Nanobody replacements against a putative gamma-glutamylcyclotransferase

The target was a putative gamma-glutamylcyclotransferase from Flavobacteriaceae, with the sequence: MSAIALKQEETENLFIYGTLAFKEVQRSLFKRLVPTEEDSLKNYSKDHIRLPDIPEGSIYPILKFTGNPEDEVKGHVLKITRHELTFTDAYEGESYLRKQVNLKSGLEAWCYVAP

The starting nanobody, numbered sequentially along its chain, was: EVQLVESGGGLVQPGGSLRLSCAASGRTSSLFIMAWFRQAPGQEREFVAGIILRIGLPLYADSVRGRFTNSRDNSKNTLYLQMNSLRAEDTAVYYCAATRFNAADPSDMQDSFAYWGQGTLVTVSS

The predicted pose of the binder on its target:
């Protein structure tokens, strides 16, 4: 098994709109800076919603699927390994689910959304 | 819910120091970021310093880097801001803020914060 083949199998795209784009966070979490490019997620907006089971005044900044192609969330795509995805899962925590999305660029990527 | 109460503001001369405190109460165990913002008269509220709680990583606005230090106690319910080498431009109401979610845009973090304190006034004047 070649080292090149192993690297390809481990590489994933992760779309983020939060602190994982900070160089300081990447150094802390990955012990390296990862390839990072701008991209967008269409048919979503970053919005604040009130959840029915939460006391008044609770507001959550989450990605909301709108189905409107004019809605767009700008962010970044990180190229990381599958092993590094376990670090980002732990970093984002249980408040998020990771799902597959298609970006404006045509890239398929993981994205953290509300459960 | 989360309640945030700031303290430690006051009047200080240029070059002086102040230490701000933010006491957090309520459902604090799931907080992701705690931060300080400030608002000077006639200005928009701006990010000053923050800490990503899960990894203990402090973040600073360029205007305060090297002069201000963010820290918290062992309980992680109180956030401190040590402000050294204060300047007239640091005069502002300082707000503590918190969020449960990692949806912060690095350049516009204010919109990602759901919980806010009432603020504490810092005046730097000779």
């Amino acid at each position: 098994m070649s080292a090149i083949a192993l690297k390809q199998e481990e590489t994933e795209n992760l779309f983020i709109y939060g602190t994982l784009a900070f160089k300081e966070v990447q150094r802390s979490l990955f012990k390296r800076l990862v390839p990072t490019e701008e991209d967008s997620l269409k048919n979503y907006s970053k919005d604040h919603i009130r959840l029915p089971d939460i006391p008044e005044g609770s507001i959550y900044p989450i990605l909301k699927f709108t189905g409107n192609p004019e809605d767009e969330v700008k962010g970044h795509v990180l190229k990381i390994t599958r092993h590094e995805l376990t670090f980002t899962d732990a970093y984002e925590g249980e408040s998020y689910l990771r799902k597959q999305v298609n970006l404006k660029s045509g890239l398929e990527a993981w994205c953290y959304v509300a459960p | 819910e989360v309640q945030l109460v700031e303290s430690g503001g006051g009047l200080v001369q240029p070059g002086g120091s102040l230490r701000l405190s933010c006491a957090a109460s309520g459902r604090t165990s799931s907080l992701f970021i705690m931060a300080w913002f400030r608002q000077a008269p006639g200005q928009e509220r701006e990010f000053v310093a923050g800490i990503i709680l899960r990894i203990g990583l402090p973040l600073y606005a360029d205007s305060v880097r090297g002069r201000f230090t963010n820290s918290r106690d062992n309980s992680k319910n109180t956030l401190y801001l040590q402000m050294n080498s204060l300047r007239a431009e640091d005069t502002a109401v300082y707000y503590c803020a918190a969020t449960r979610f990692n949806a912060a845009d690095p350049s516009d973090m204010q919109d990602s914060f759901a919980y806010w304190g009432q603020g504490t006034l810092v005046t730097v004047s000779s």

All structures and binding effects described here were predicted by computation, and none is an experimental finding.

R100→K, in the binder's CDR3, left the modelled interaction essentially unchanged. Arginine had only grazed target Y60, and lysine did the same while keeping the positive charge. The starting design remained the parent.

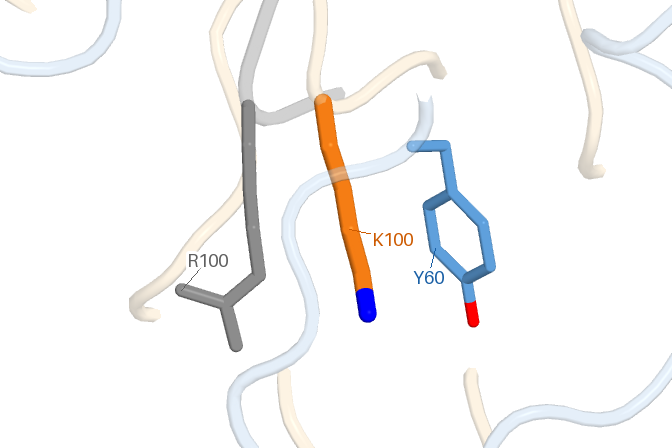
R100→K beside target Y60, with the old side chain in gray, the new one in orange and target residues in blue. Only one of the repeated predictions is pictured each time, with dashes for its possible hydrogen bonds; the description keeps to bonds found in a majority of the models.

F32→N, in CDR1, came out behind in the prediction and was dropped. Phenylalanine had rested against target Y91, and a small polar amide probably could not replace that aromatic surface. The mutant could not be placed reliably on the target, so its contacts were uncertain.

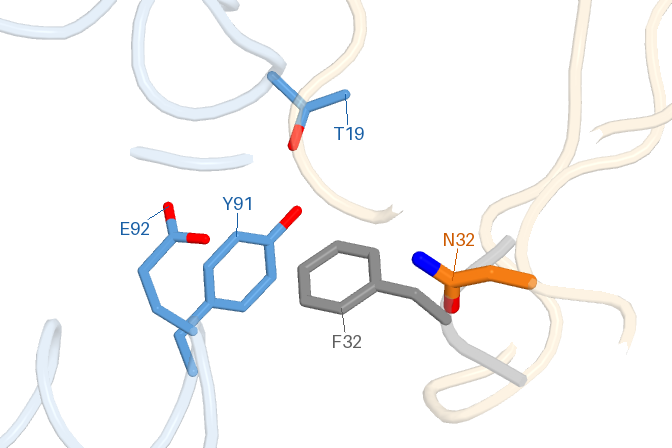
F32→N with target T19, Y91 and E92.

R100→Y finished about level with the parent in the prediction and was not kept. The tyrosine lay against target P55 instead of brushing Y60. Binder F101 picked up target I54 and binder D105 hydrogen-bonded to target H76, while binder N102 lost its backbone hydrogen bond to target Y96. These shifts may have cancelled out.

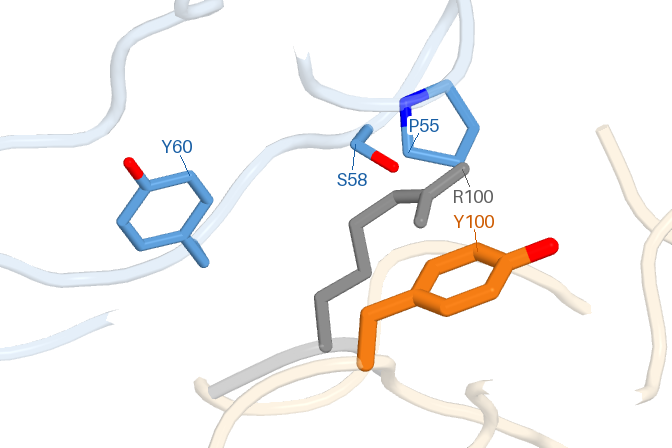
R100→Y with target P55, S58 and Y60.

A104→Y/P106→M, both in CDR3, made no real difference to predicted binding, and the parent stayed. Alanine had skimmed target Y17, G18 and T19, whereas tyrosine pressed against G18, T19 and F22. Methionine took over proline's contact with target F22. The added bulk was accommodated without evident benefit.

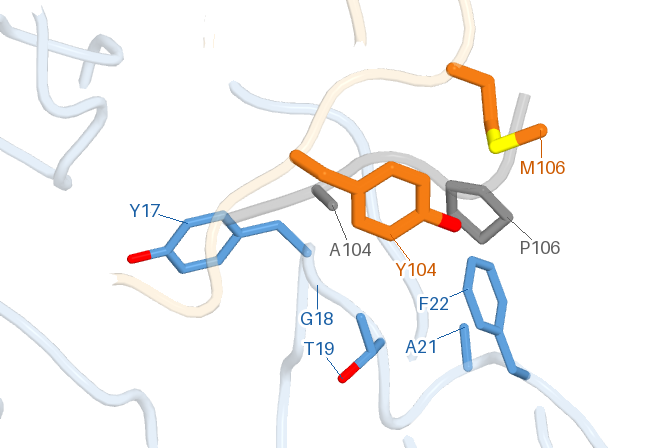
A104→Y/P106→M with target Y17, G18, T19, A21 and F22.

With I33→Y/L57→Y/D111→N, one replacement in each CDR, the modelled interaction got much weaker, and the mutant was discarded. In the parent, I33 had lightly touched target T19, L57 had leaned on target E24 and V25, and the backbone of D111 had hydrogen-bonded to target H48. No dependable arrangement emerged for the mutant. The tyrosines may have crowded the interface, but the replacements could not be judged separately.

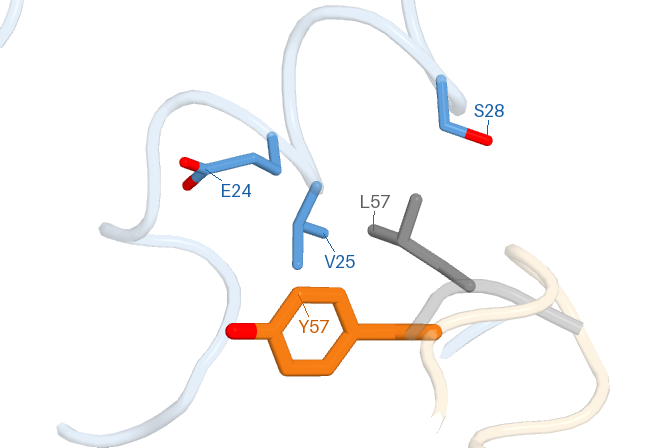
L57→Y with target E24, V25 and S28.

S29→I/A103→S, in CDR1 and CDR3, was predicted to bind more tightly and became the parent. Neither residue at binder position 29 made a lasting contact. Alanine at 103 had sat against target Y17 and P61, and serine kept only P61 as the binder shifted on the target. These contacts did not explain the gain, and neither replacement could be credited alone.

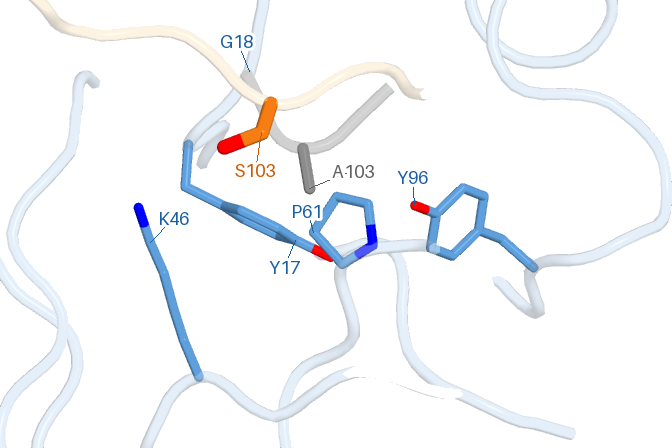
A103→S with target Y17, G18, K46, P61 and Y96.

L59→R/D108→H, in CDR2 and CDR3, came out behind that new parent in the prediction and was set aside. Leucine had lain against target E24 and V25, but arginine moved to target F22, forming no salt bridge with E24. Position 108 made no persistent contact either way. The binder shifted, bringing its I55 onto target V25 and its N102 onto target G18, while its M109 left F22. Arginine may have fitted the leucine's site poorly, though it was not tested alone.

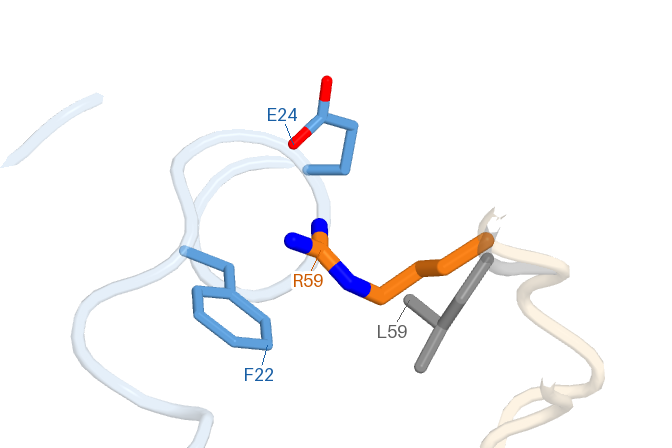
L59→R with target F22 and E24, the old binder overlaid on the new pose.

P106→S made the modelled interaction stronger and was carried forward. Proline had just reached target F22 and H76, and serine only grazed F22. Nearby, binder A104 gained a backbone-to-backbone hydrogen bond with target Y17. Proline restricts the backbone, so serine may have let CDR3 settle more comfortably. Methionine here had brought no gain, albeit with a second replacement and in an earlier parent.

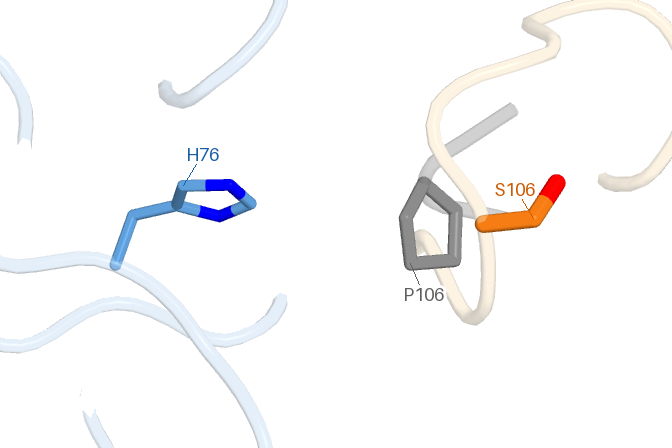
P106→S with target H76.

L57→N was predicted to bind more weakly and was not retained. Leucine had nestled among target S28, L29 and Y91. Asparagine instead hydrogen-bonded to the side chain and backbone of S28. In CDR3, F101 traded target H48 for Y60, N102 lost its bond to the target T19 backbone, and S103 lost one the parent made to target K46. The new polar contacts apparently did not make up for leucine's fit against a largely nonpolar patch.

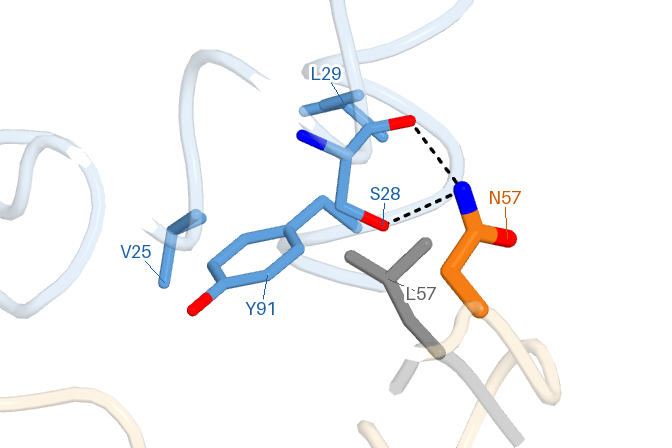
L57→N with target V25, S28, L29 and Y91.

I33→K/F101→R fell far behind in the prediction and was discarded. Lysine, like isoleucine, made only glancing contact with target T19. Phenylalanine had lain against target H48 and I59, while arginine went to Y60. The binder moved, its F32 left target Y91, and its N102 lost the hydrogen bonds to target T19. Either new charge could have disturbed the fit, as could the loss of the ring.

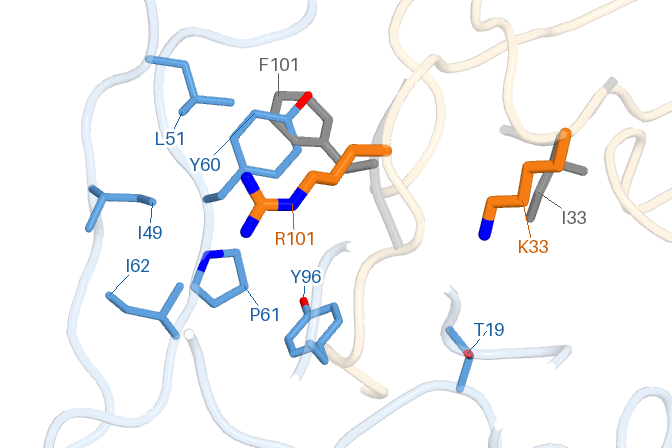
I33→K/F101→R with target T19, Y60, P61 and neighbouring residues, the old binder overlaid on the new pose.

After N102→T, the modelled interaction got weaker, so the parent stood. The asparagine side chain had hydrogen-bonded to target E92 and to both the backbone and side chain of target T19. Threonine offered only a backbone-to-backbone bond with T19. Binder L57 and F101 also lost target Y91 and H48 respectively, while binder R65 and R100 gained target R27 and S58. Threonine probably lacked the reach and geometry of the amide, which can both donate and accept hydrogen bonds.

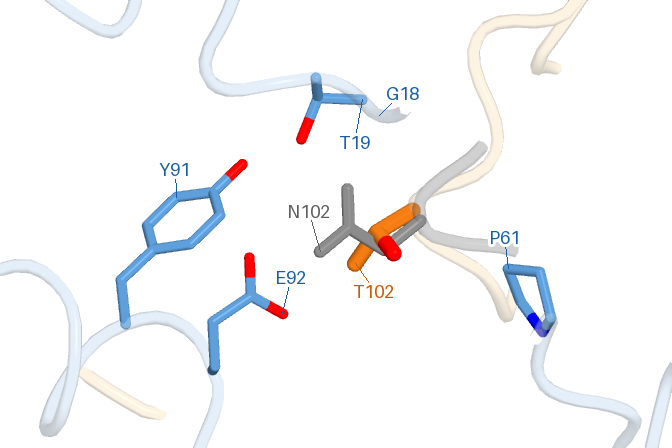
N102→T with target G18, T19, P61, Y91 and E92.

S30→Q/N102→H was predicted to bind more weakly and was dropped. In CDR1, serine had brushed target G57, and glutamine reached target I54. Histidine kept a hydrogen bond to target E92 and lay against E92 and Y96, but it bonded to target T19 only through the backbone. This suggested that engaging E92 was not enough, although the glutamine might have contributed to the loss.

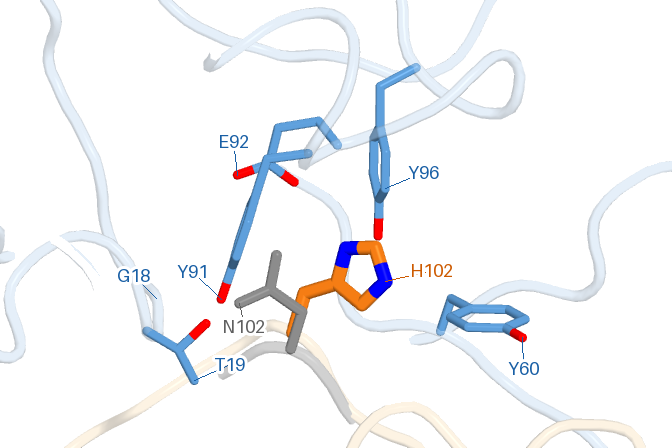
N102→H with target G18, T19, Y60, Y91, E92 and Y96.

F32→Y/N102→L/D105→E came out behind in the prediction, leaving the parent in place. Tyrosine only skimmed target T19, Y60 and Y91, where phenylalanine had sat firmly on Y91. Leucine touched target T19 and F22 but could not reproduce asparagine's hydrogen bonds. Glutamate preserved aspartate's salt bridge with target K46. Binder R65 gained target R27, but binder S103 lost target K46 and binder A104 lost target Y17 and F22. The replacements at 32 and 102 seemed the likelier causes.

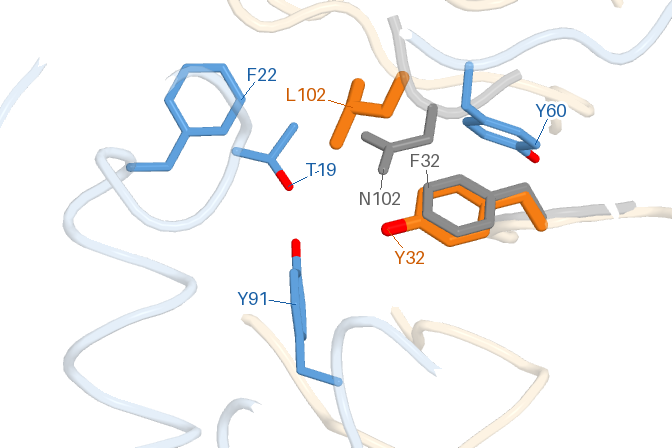
F32→Y and N102→L with target T19, F22, Y60 and Y91, the old binder overlaid on the new pose.

F32→G/L57→I/R100→Q was predicted to bind far more weakly and was not kept. Glycine gave up the contact with target Y91, and isoleucine, which branches closer to the backbone than leucine, left Y91 and only grazed target S28 and L29. Glutamine lost arginine's faint contact with target I59. Binder R27, L31 and I33 found target G57, Y60 and T19 respectively, but binder N102 lost its bonds to target E92 and the T19 backbone. Stripping the cover from Y91 was a plausible cause, though no replacement was isolated.

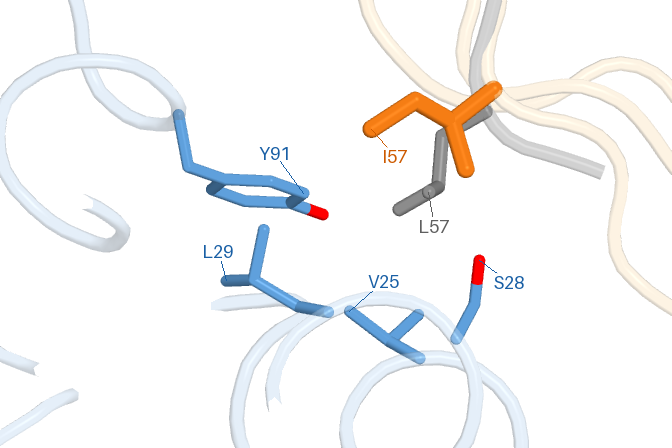
L57→I with target V25, S28, L29 and Y91.

I52→Y/R100→F, in CDR2 and CDR3, made the modelled interaction much weaker and was discarded. Tyrosine kept isoleucine's contact with target Y91, but binder F32 lost its own. Phenylalanine lay against target G57 and S58 instead of brushing I59, and binder F101 gained target P61. Since an aromatic ring at 100 had been tolerated in the starting design, crowding around Y91 by the tyrosine at 52 seemed the likelier explanation.

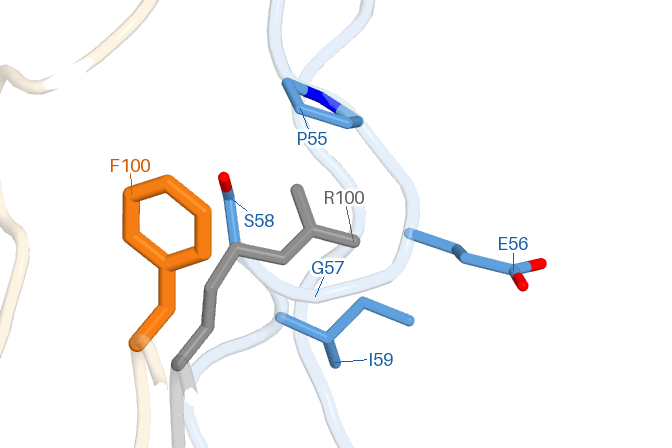
R100→F with target P55, E56, G57, S58 and I59.

N102→K/S103→Y came out behind in the prediction and was set aside. Lysine formed a salt bridge with target E92, hydrogen-bonded to its backbone and lay against E92 and Y96, yet held target T19 only through the binder backbone. Tyrosine exchanged serine's hydrogen bond to target K46 for contact with P61. Binder L57 and F101 lost target Y91 and H48 respectively. Even a complementary charge did not rescue this pair, perhaps because asparagine's side-chain bonds to T19 were again missing.

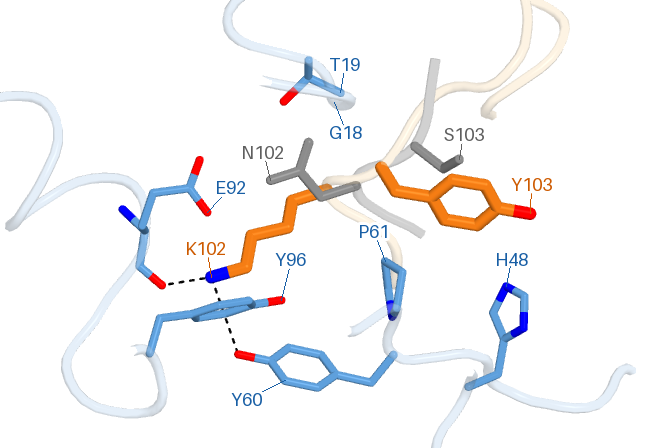
N102→K/S103→Y with target G18, T19, H48, Y60, P61, E92 and Y96.

With F101→Y/S107→D/M109→I, all in CDR3, the modelled interaction got stronger, and the mutant replaced the parent. Tyrosine kept phenylalanine's contacts with target H48 and I59, and isoleucine kept methionine's with target F22 and E24. Serine had only brushed target F22, whereas aspartate hydrogen-bonded to target H76, though close to the like charge of target E38. Framework D62 of the binder gained target R27, while binder S103 and A104 lost their hydrogen bonds to target K46 and Y17. The new contacts may have outweighed these losses, but no single replacement could be credited.

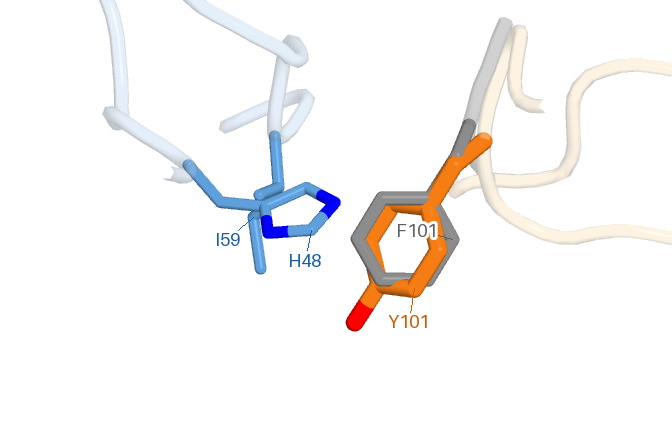
F101→Y with target H48 and I59.

That mutant was the best design overall. It carried S29→I/F101→Y/A103→S/P106→S/S107→D/M109→I, had a confidently modelled interface and was predicted to bind far more tightly than the starting nanobody.

Its sequence was: EVQLVESGGGLVQPGGSLRLSCAASGRTISLFIMAWFRQAPGQEREFVAGIILRIGLPLYADSVRGRFTNSRDNSKNTLYLQMNSLRAEDTAVYYCAATRYNSADSDDIQDSFAYWGQGTLVTVSS

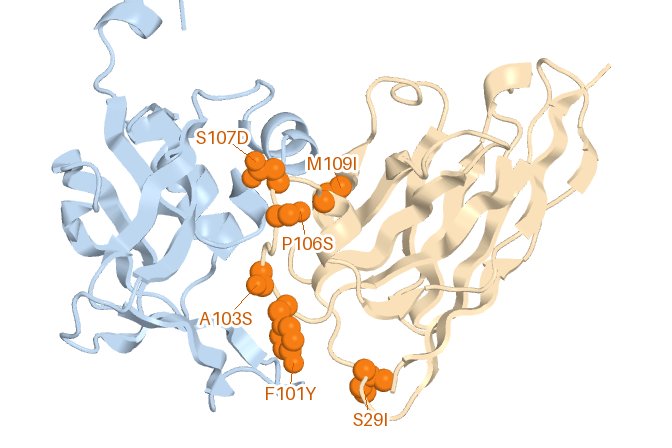
The whole final complex, with the target in pale blue, the binder in pale orange and side chains that differ from the start as orange spheres.

The predictions favored a close-fitting nonpolar cover for target Y91, supplied by binder F32, I52, I55 and L57, with binder R54 hydrogen-bonding to the backbone of target A90 and Y91. They also favored asparagine at binder 102, bridging target T19 and E92. Every mutant that replaced F32, L57 or N102 was predicted to bind more weakly, and single replacements supported each of the three.

Around that core, the preferred designs had an aromatic ring at binder 101 against target H48 and I59, leucine at 59 against target V25, and a nonpolar side chain at 109 against target F22 and E24. Serine was favored over proline at 106, while 100 tolerated lysine or tyrosine without gain. At the edges, the best design paired binder D62 with target R27 in a salt bridge and hydrogen-bonded binder D107 to target H76, though neither contact was tested alone.

The predictions argued against shrinking the side chains around target Y91 or making them polar, and against giving up the asparagine's bonds to target T19, even for a salt bridge. With less certainty, since these came in combinations, they also disfavored tyrosine at binder 33, 52 or 57 and positive charges at 33, 59 or 101.